Student: The target is a GNAT family acetyltransferase from Lactobacillales: MIRNVKEIDGIAIQRLNKDQLGYDYPLNKTNKNLKRLLNDSRHHYMLVFEDDNTKKVNGYVHAELYEETYFDPMFNILALAVDATSQNKGIGKQLMLKVEKIAKNCGVSSIRLNSGESRLGAHEFYKKLGYVNNKSQKRFEKTLD

The starting design is a 91-residue minibinder: RGIRVEREGDKKLIYVDVLPDYTEEDWEAIYDDVKELFEEFLEENGIEDDLDDEEFHVILHFIDEDGDLDMILESFGEFKVYAEAMIVMLQ

Here is the predicted structure of the unmutated complex.
């Protein structure tokens, strides 16, 4: 079933981030970030797919309220990850559809996301859900001292 | 092992200190100790095997040089899920 993320999900989220998204972030820091995100529920919407029998968390989605001075508010998808052994069972679709329903209930009429240029499977997945790829952007980053 | 038991009204509160270098063996010992305390709680209250009873809380105090973190598990069932996942991760 799909449910709201709890603090206890940090270990499952850490594994999904590492295994599916390629981010091997320390568990202690993942838990700290998760606690802060859950305390900011007006801006962060986080769901897990939990197997009803094993209680294993097989996927999660993280959306944020995305606001600019020049657009109506949107949701931005920060993460969507599904365990490799549970892929092709419609879990990713169910998570995304639930986020879309939450967005509508919040009065948000648009969802946007970025997907890495090499993630061709993810691109096809989003296209099948009705997402339109109409823009490419360069990503810049600077580490501050 | 840094396990402390407190009672707050009808609630049984299990405080567990968790050091950053705890191993699979440490987590197995914590699991066994907390499970024993839960079995005592069930017996004391005349409850049959209810993993989701919300009067049994486990508070994990993660000790970290960059700032400690408390995580509240509101039933033995929640603690069991977390501890089993930790044991698997540390294997």
């Amino acid at each position: 079933m799909i449910r709201n993320v709890k603090e206890i999900d940090g270990i499952a989220i850490q594994r999904l981030n590492k295994d599916q998204l390629g981010y091997d972030y320390p568990l202690n820091k993942t838990n700290k970030n998760l606690k802060r995100l859950l305390n900011d529920s007006r801006h962060h919407y986080m769901l897990v797919f939990e197997d009803d029998n094993t209680k294993k968390v097989n996927g999660y989605v993280h959306a944020e309220l995305y606001e600019e001075t020049y657009f109506d508010p949107m949701f931005n998808i920060l993460a969507l990850a599904v365990d490799a052994t549970s892929q092709n069972k419609g879990i990713g679709k169910q998570l995304m559809l639930k986020v879309e329903k939450i967005a509508k209930n919040c009065g948000v009429s648009s969802i946007r996301l970025n997907s890495g240029e090499s993630r061709l499977g993810a691109h096809e997945f989003y296209k099948k859900l009705g997402y339109v790829n109409n823009k490419s952007q360069k990503r810049f980053e600077k580490t501050l001292d | 092992r840094g396990i402390r038991v407190e009672r707050e009204g009808d609630k049984k509160l299990i405080y567990v200190d968790v050091l950053p270098d705890y191993t699979e063996e440490d987590w197995e010992a914590i699991y066994d100790d907390v499970k024993e305390l839960f079995e005592e709680f069930l017996e004391e209250n005349g409850i049959e095997d209810d993993l989701d009873d919300e009067e049994f809380h486990v508070i994990l105090h993660f000790i970290d040089e960059d700032g400690d973190l408390d995580m509240i598990l509101e039933s033995f069932g929640e603690f069991k899920v977390y501890a089993e996942a930790m044991i698997v991760m540390l294997q």

How does it sit on the target?

Tutor: All the structures and binding effects we discuss are computed, not measured. In a binder loop, Asp64 hydrogen-bonds to target Asn28 and forms a salt bridge with target Lys32, which also has a backbone hydrogen bond with binder Gly67. The binder's fourth strand lays Leu69, Met71 and Leu73 against the target's helices. Its second helix covers target Ile8, Ile11 and Leu27, and pairs Glu78 with target Lys6.

Student: Take that loop glycine, bonded to target Lys32. Does p.Gly67Glu make the binder less effective?

Tutor: Yes, it is predicted to be far less effective, and no reliable bound arrangement emerges. Glycine allows backbone shapes that other residues resist, and the loop may need one.

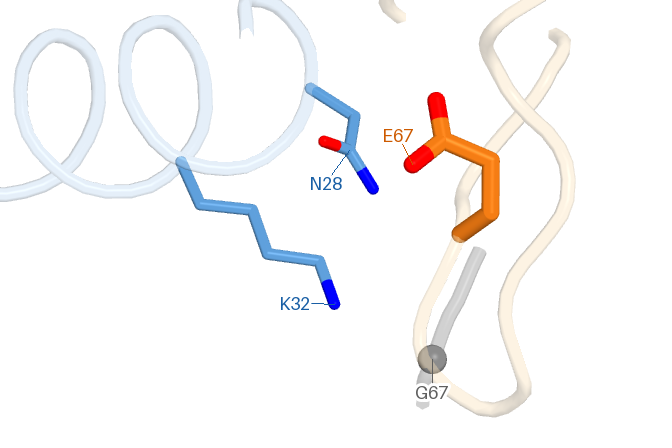
The p.Gly67Glu site near target Asn28 and Lys32, with the old side chain gray, the new one orange and target residues blue. Dashes in these pictures mark polar contacts in a single prediction; some don't hold up in repeat predictions, and the text doesn't count them.

Student: On the strand, Leu73 rests against target Ile8. What's the verdict on p.Leu73Phe?

Tutor: Unfavorable: much weaker predicted binding, with the binder's placement uncertain. That leaves no dependable contacts to explain the loss.

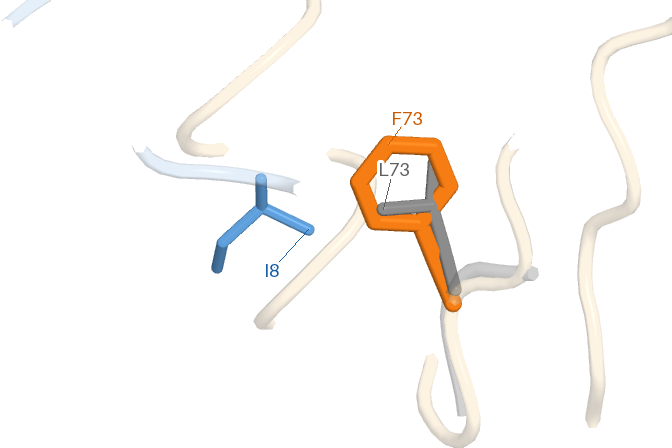
The p.Leu73Phe variant laid onto the earlier design's pose, beside target Ile8.

Student: Leu69, on the same strand, touches target Asn31, Lys32 and Lys35. Briefly, what does p.Leu69Met do to binding?

Tutor: It impairs predicted binding, and no clear docking emerges. Branched leucine may fit here better than the more flexible methionine.

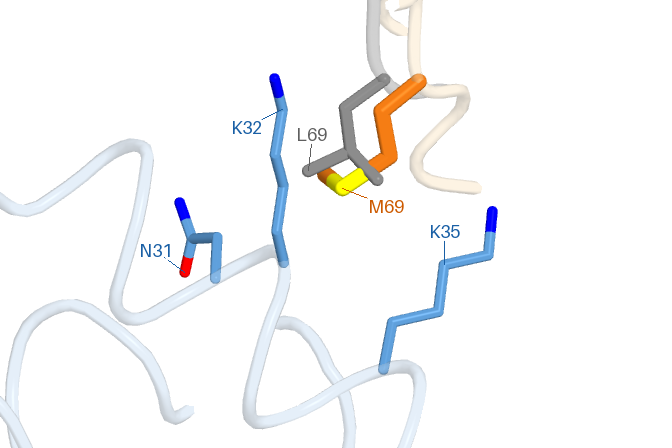
The p.Leu69Met site with target Asn31, Lys32 and Lys35.

Student: In the second helix, Glu78 pairs with target Lys6 and touches target Ile8. Does the p.Glu78Leu variant gain or lose affinity?

Tutor: It loses a great deal of predicted affinity and has no convincing placement. Leucine cannot form the salt bridge, which probably helps position the helix.

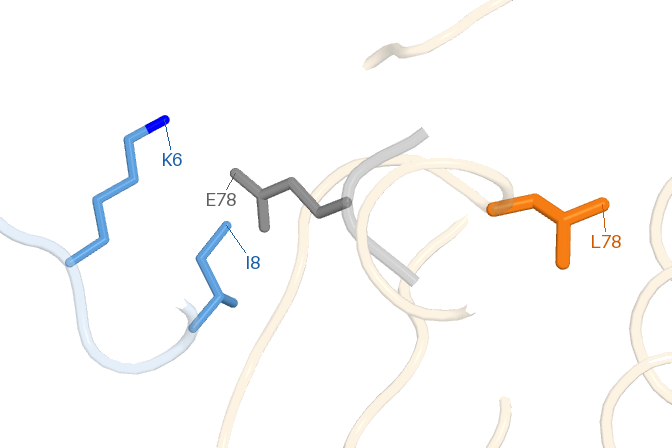
The p.Glu78Leu variant overlaid on the earlier pose, with target Lys6 and Ile8.

Student: The strand's Met71 lies against target Glu7 and Ile8. How does p.Met71Ser alter the interaction?

Tutor: The modelled interaction is greatly diminished, leaving the complex poorly defined. Small, polar serine probably cannot cover the surface that methionine buries.

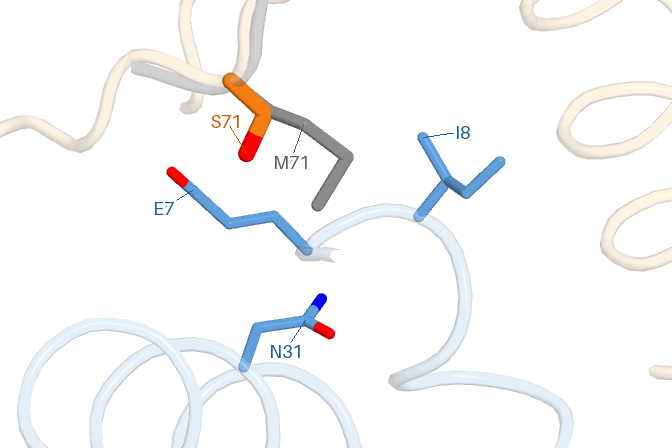
The p.Met71Ser variant overlaid on the earlier pose, with target Glu7, Ile8 and Asn31.

Student: Val88, in the second helix, only grazes target Arg15. Does p.Val88Glu make the binder less effective?

Tutor: No, more effective in the prediction, so this becomes the best design so far. Glu88 makes no lasting contact. Elsewhere, binder Asp66 gains a backbone hydrogen bond to target Lys32, binder Leu69 leaves that lysine, and binder Asp70 loses its backbone bond to target Lys35. Attraction toward the arginine may help, but the contacts give no clear explanation.

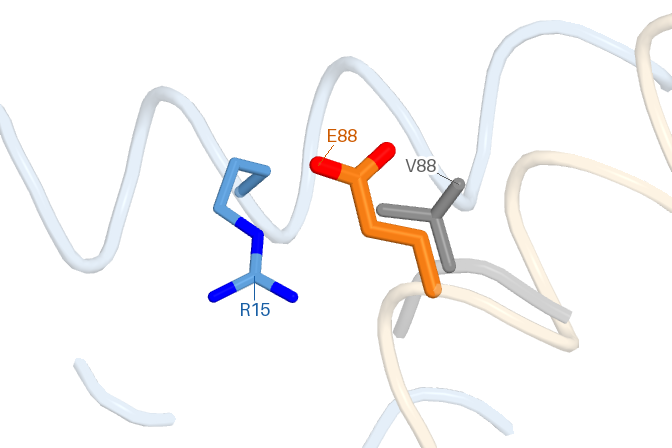
The p.Val88Glu site with target Arg15.

Student: The loop's Asp66 now has that bond to target Lys32. What's the verdict on p.Asp66Tyr?

Tutor: Unfavorable: far weaker computed binding, without a trustworthy pose. Replacing a small acid with a bulky ring may distort the loop and remove attraction to the lysine.

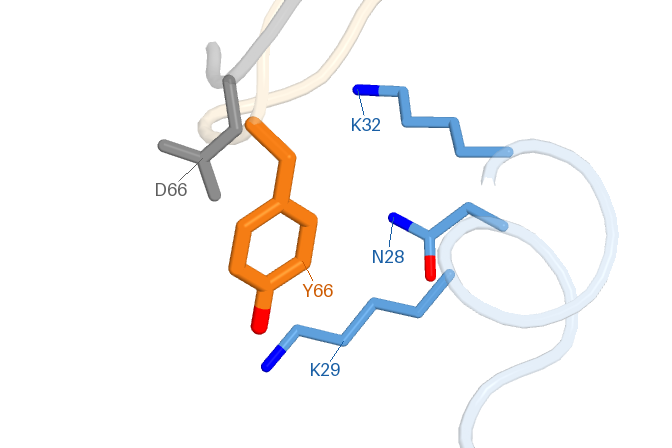
The p.Asp66Tyr site with target Asn28, Lys29 and Lys32.

Student: At this step, binder Met71 touches just target Ile8. Briefly, p.Met71Asn and binding?

Tutor: It severely impairs predicted binding, and the docking is uncertain. Together with serine, this suggests that short polar side chains suit the position poorly.

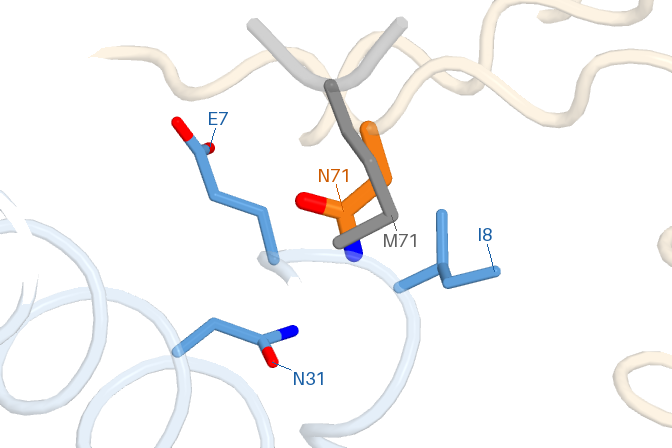
The p.Met71Asn site with target Glu7, Ile8 and Asn31.

Student: Binder Leu73 still meets target Ile8. With Glu88 in the binder, does p.Leu73Phe gain or lose affinity?

Tutor: It gains predicted affinity and is carried forward. The ring rests on target Ile8, plausibly covering more nonpolar surface. Only Glu88 separates this variant from the earlier, much poorer one, and the contacts don't explain the reversal. A substitution's computed effect can depend on the sequence around it.

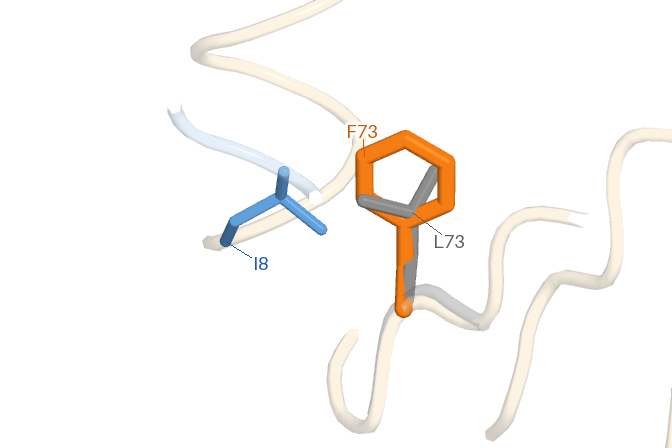
The p.Leu73Phe site with target Ile8.

Student: Binder Met71 now reaches target Glu7, Ile8 and Asn31. How does p.Met71Leu alter the interaction?

Tutor: The predicted interaction is enhanced, and leucine stays, although it touches only target Glu7. Unlike serine and asparagine, it keeps the position hydrophobic, and being less flexible than methionine, it may cost less to hold in place.

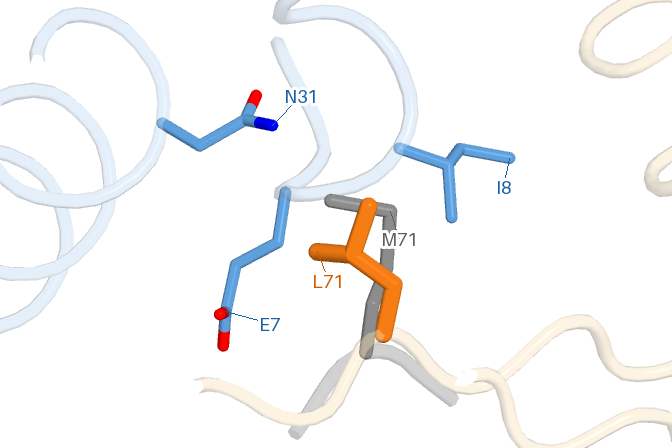
The p.Met71Leu site with target Glu7, Ile8 and Asn31.

Student: The loop's Gly67 retains its backbone bond to target Lys32. Does p.Gly67Leu make the binder less effective?

Tutor: Yes, far less effective, as modelled. Leucine leans on the lysine, but binder positions 66 and 67 both lose their backbone bonds to it, suggesting a changed loop shape.

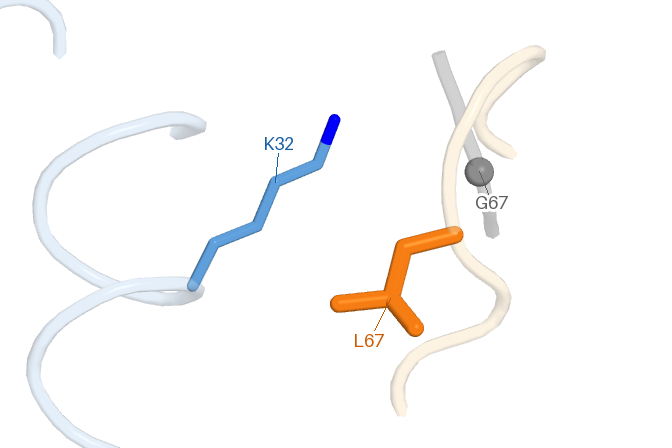
The p.Gly67Leu site with target Lys32.

Student: Met89, in the second helix, touches target Leu27. What's the verdict on p.Met89Trp?

Tutor: Unfavorable: weaker predicted binding. Yet tryptophan reaches target Ile11, Arg15 and Leu27 and hydrogen-bonds to target Gln14. Those contacts don't explain the loss; touching more is not necessarily fitting better.

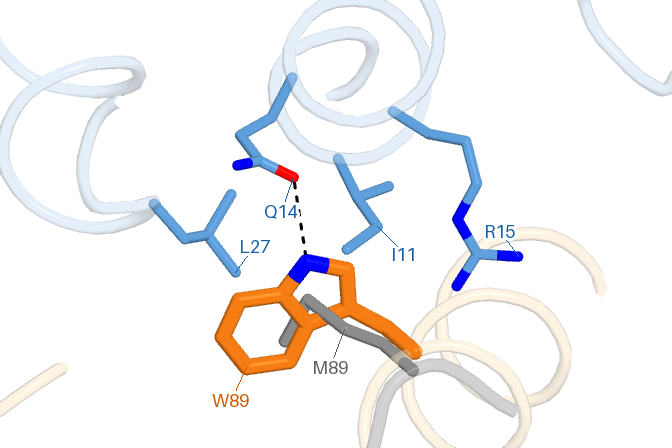
The p.Met89Trp site with target Ile11, Gln14, Arg15 and Leu27.

Student: Ala85, on the same helix, sits against target Ile11. Briefly, p.Ala85Glu and binding?

Tutor: It improves predicted binding and joins the best design so far. Glutamate keeps that contact, adds target Ala12 and forms a salt bridge with target Arg15. Its carbon stem probably supplies packing while its charged tip reaches the arginine.

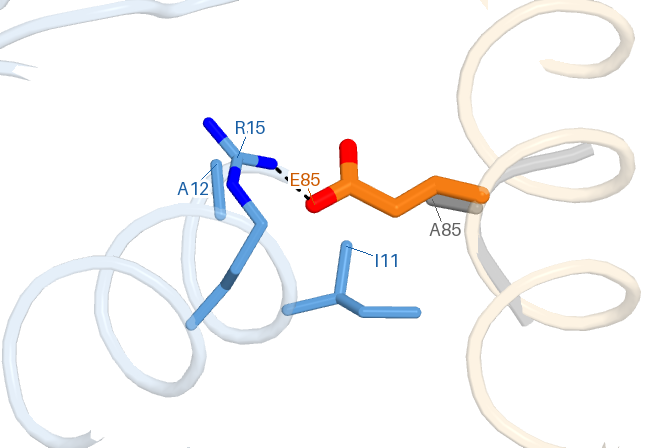
The p.Ala85Glu site with target Ile11, Ala12 and Arg15.

Student: The strand's Phe73 covers target Ile8. Tell me whether p.Phe73Glu gains or loses affinity.

Tutor: It loses predicted affinity heavily, with no settled placement. A charged group is probably a poor partner for that nonpolar isoleucine.

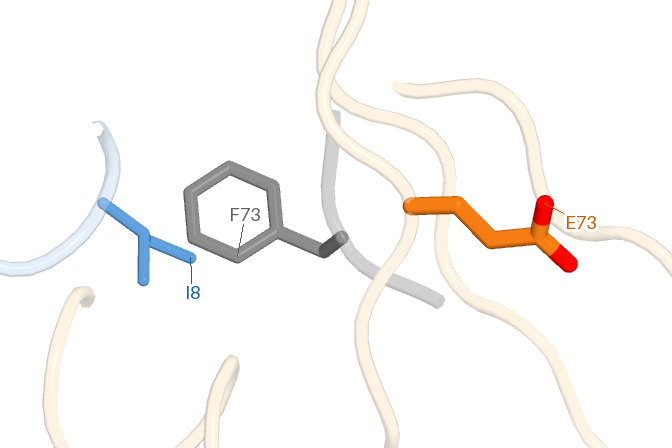
The p.Phe73Glu site with target Ile8.

Student: Met86, in the second helix, spans target Ile11 and Leu27. How does p.Met86Thr alter the interaction?

Tutor: The computed interaction is diminished. Threonine only brushes target Ile11 and seems too short to span the patch. Binder Met89 picks up contact with that isoleucine, apparently without making up the difference.

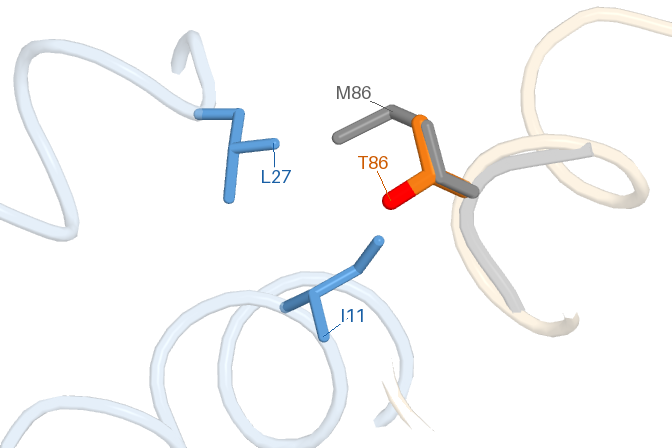
The p.Met86Thr site with target Ile11 and Leu27.

Student: One helical turn away, Tyr82 also lies on target Ile11. Does p.Tyr82Asp make the binder less effective?

Tutor: Yes, it is expected to bind far less well, and its position is unresolved. Aspartate likely removes the ring's packing while putting charge beside a hydrophobic patch.

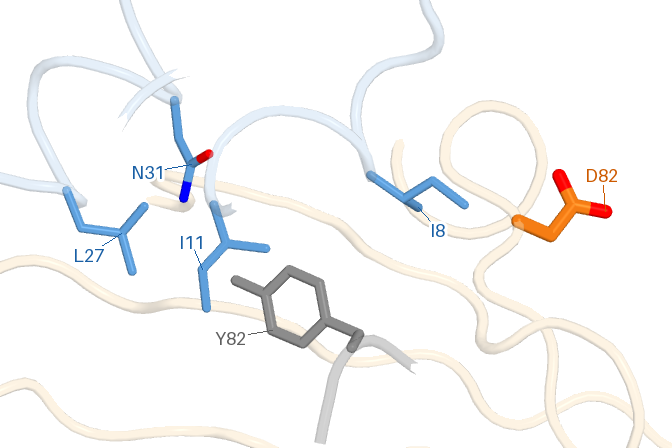
The p.Tyr82Asp variant overlaid on the earlier pose, with target Ile8, Ile11, Leu27 and Asn31.

Student: Back in the loop, Gly67 has its backbone bond to target Lys32. What's the verdict on p.Gly67Trp?

Tutor: Unfavorable: weaker predicted binding. Tryptophan lies against the lysine, but the backbone bonds from binder positions 66 and 67 disappear. The loss is smaller than with leucine, so backbone shape may matter more than size alone.

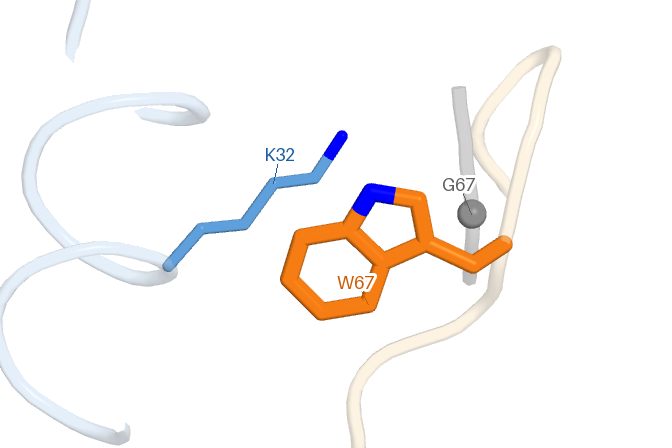
The p.Gly67Trp site with target Lys32.

Student: Which design comes out best overall?

Tutor: The one carrying p.Met71Leu/p.Leu73Phe/p.Ala85Glu/p.Val88Glu, which has a confidently modelled interface and is predicted to bind far better than the start. Its sequence is: RGIRVEREGDKKLIYVDVLPDYTEEDWEAIYDDVKELFEEFLEENGIEDDLDDEEFHVILHFIDEDGDLDLIFESFGEFKVYAEEMIEMLQ

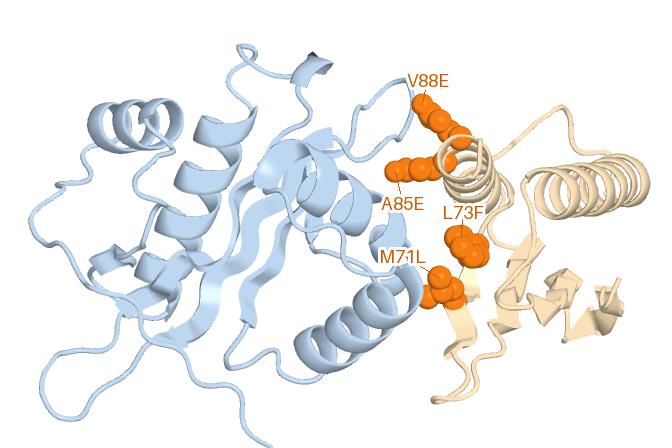
The whole final complex, target pale blue and binder pale orange, with side chains that differ from the start as orange spheres.

Student: So what does this target want from a binder?

Tutor: The predictions favor a hydrophobic center flanked by acids. On the binder's strand, that means Leu69 against target Asn31, Leu71 against target Glu7 and, with Glu88 present in the binder, Phe73 on target Ile8. On its helix, large side chains at Tyr82 and Met86 cover the target's Ile11 and Leu27 patch. Binder Asp64, Glu78 and Glu85 pair with target Lys32, Lys6 and Arg15 respectively, while binder Asp66 and Gly67 preserve the loop's backbone hydrogen bonds.

They disfavor short polar or charged residues at binder positions 71, 73, 82 and 86, losing the acid at 66 or 78, methionine at 69, tryptophan at 89, and giving up the loop's glycine for a bulkier residue.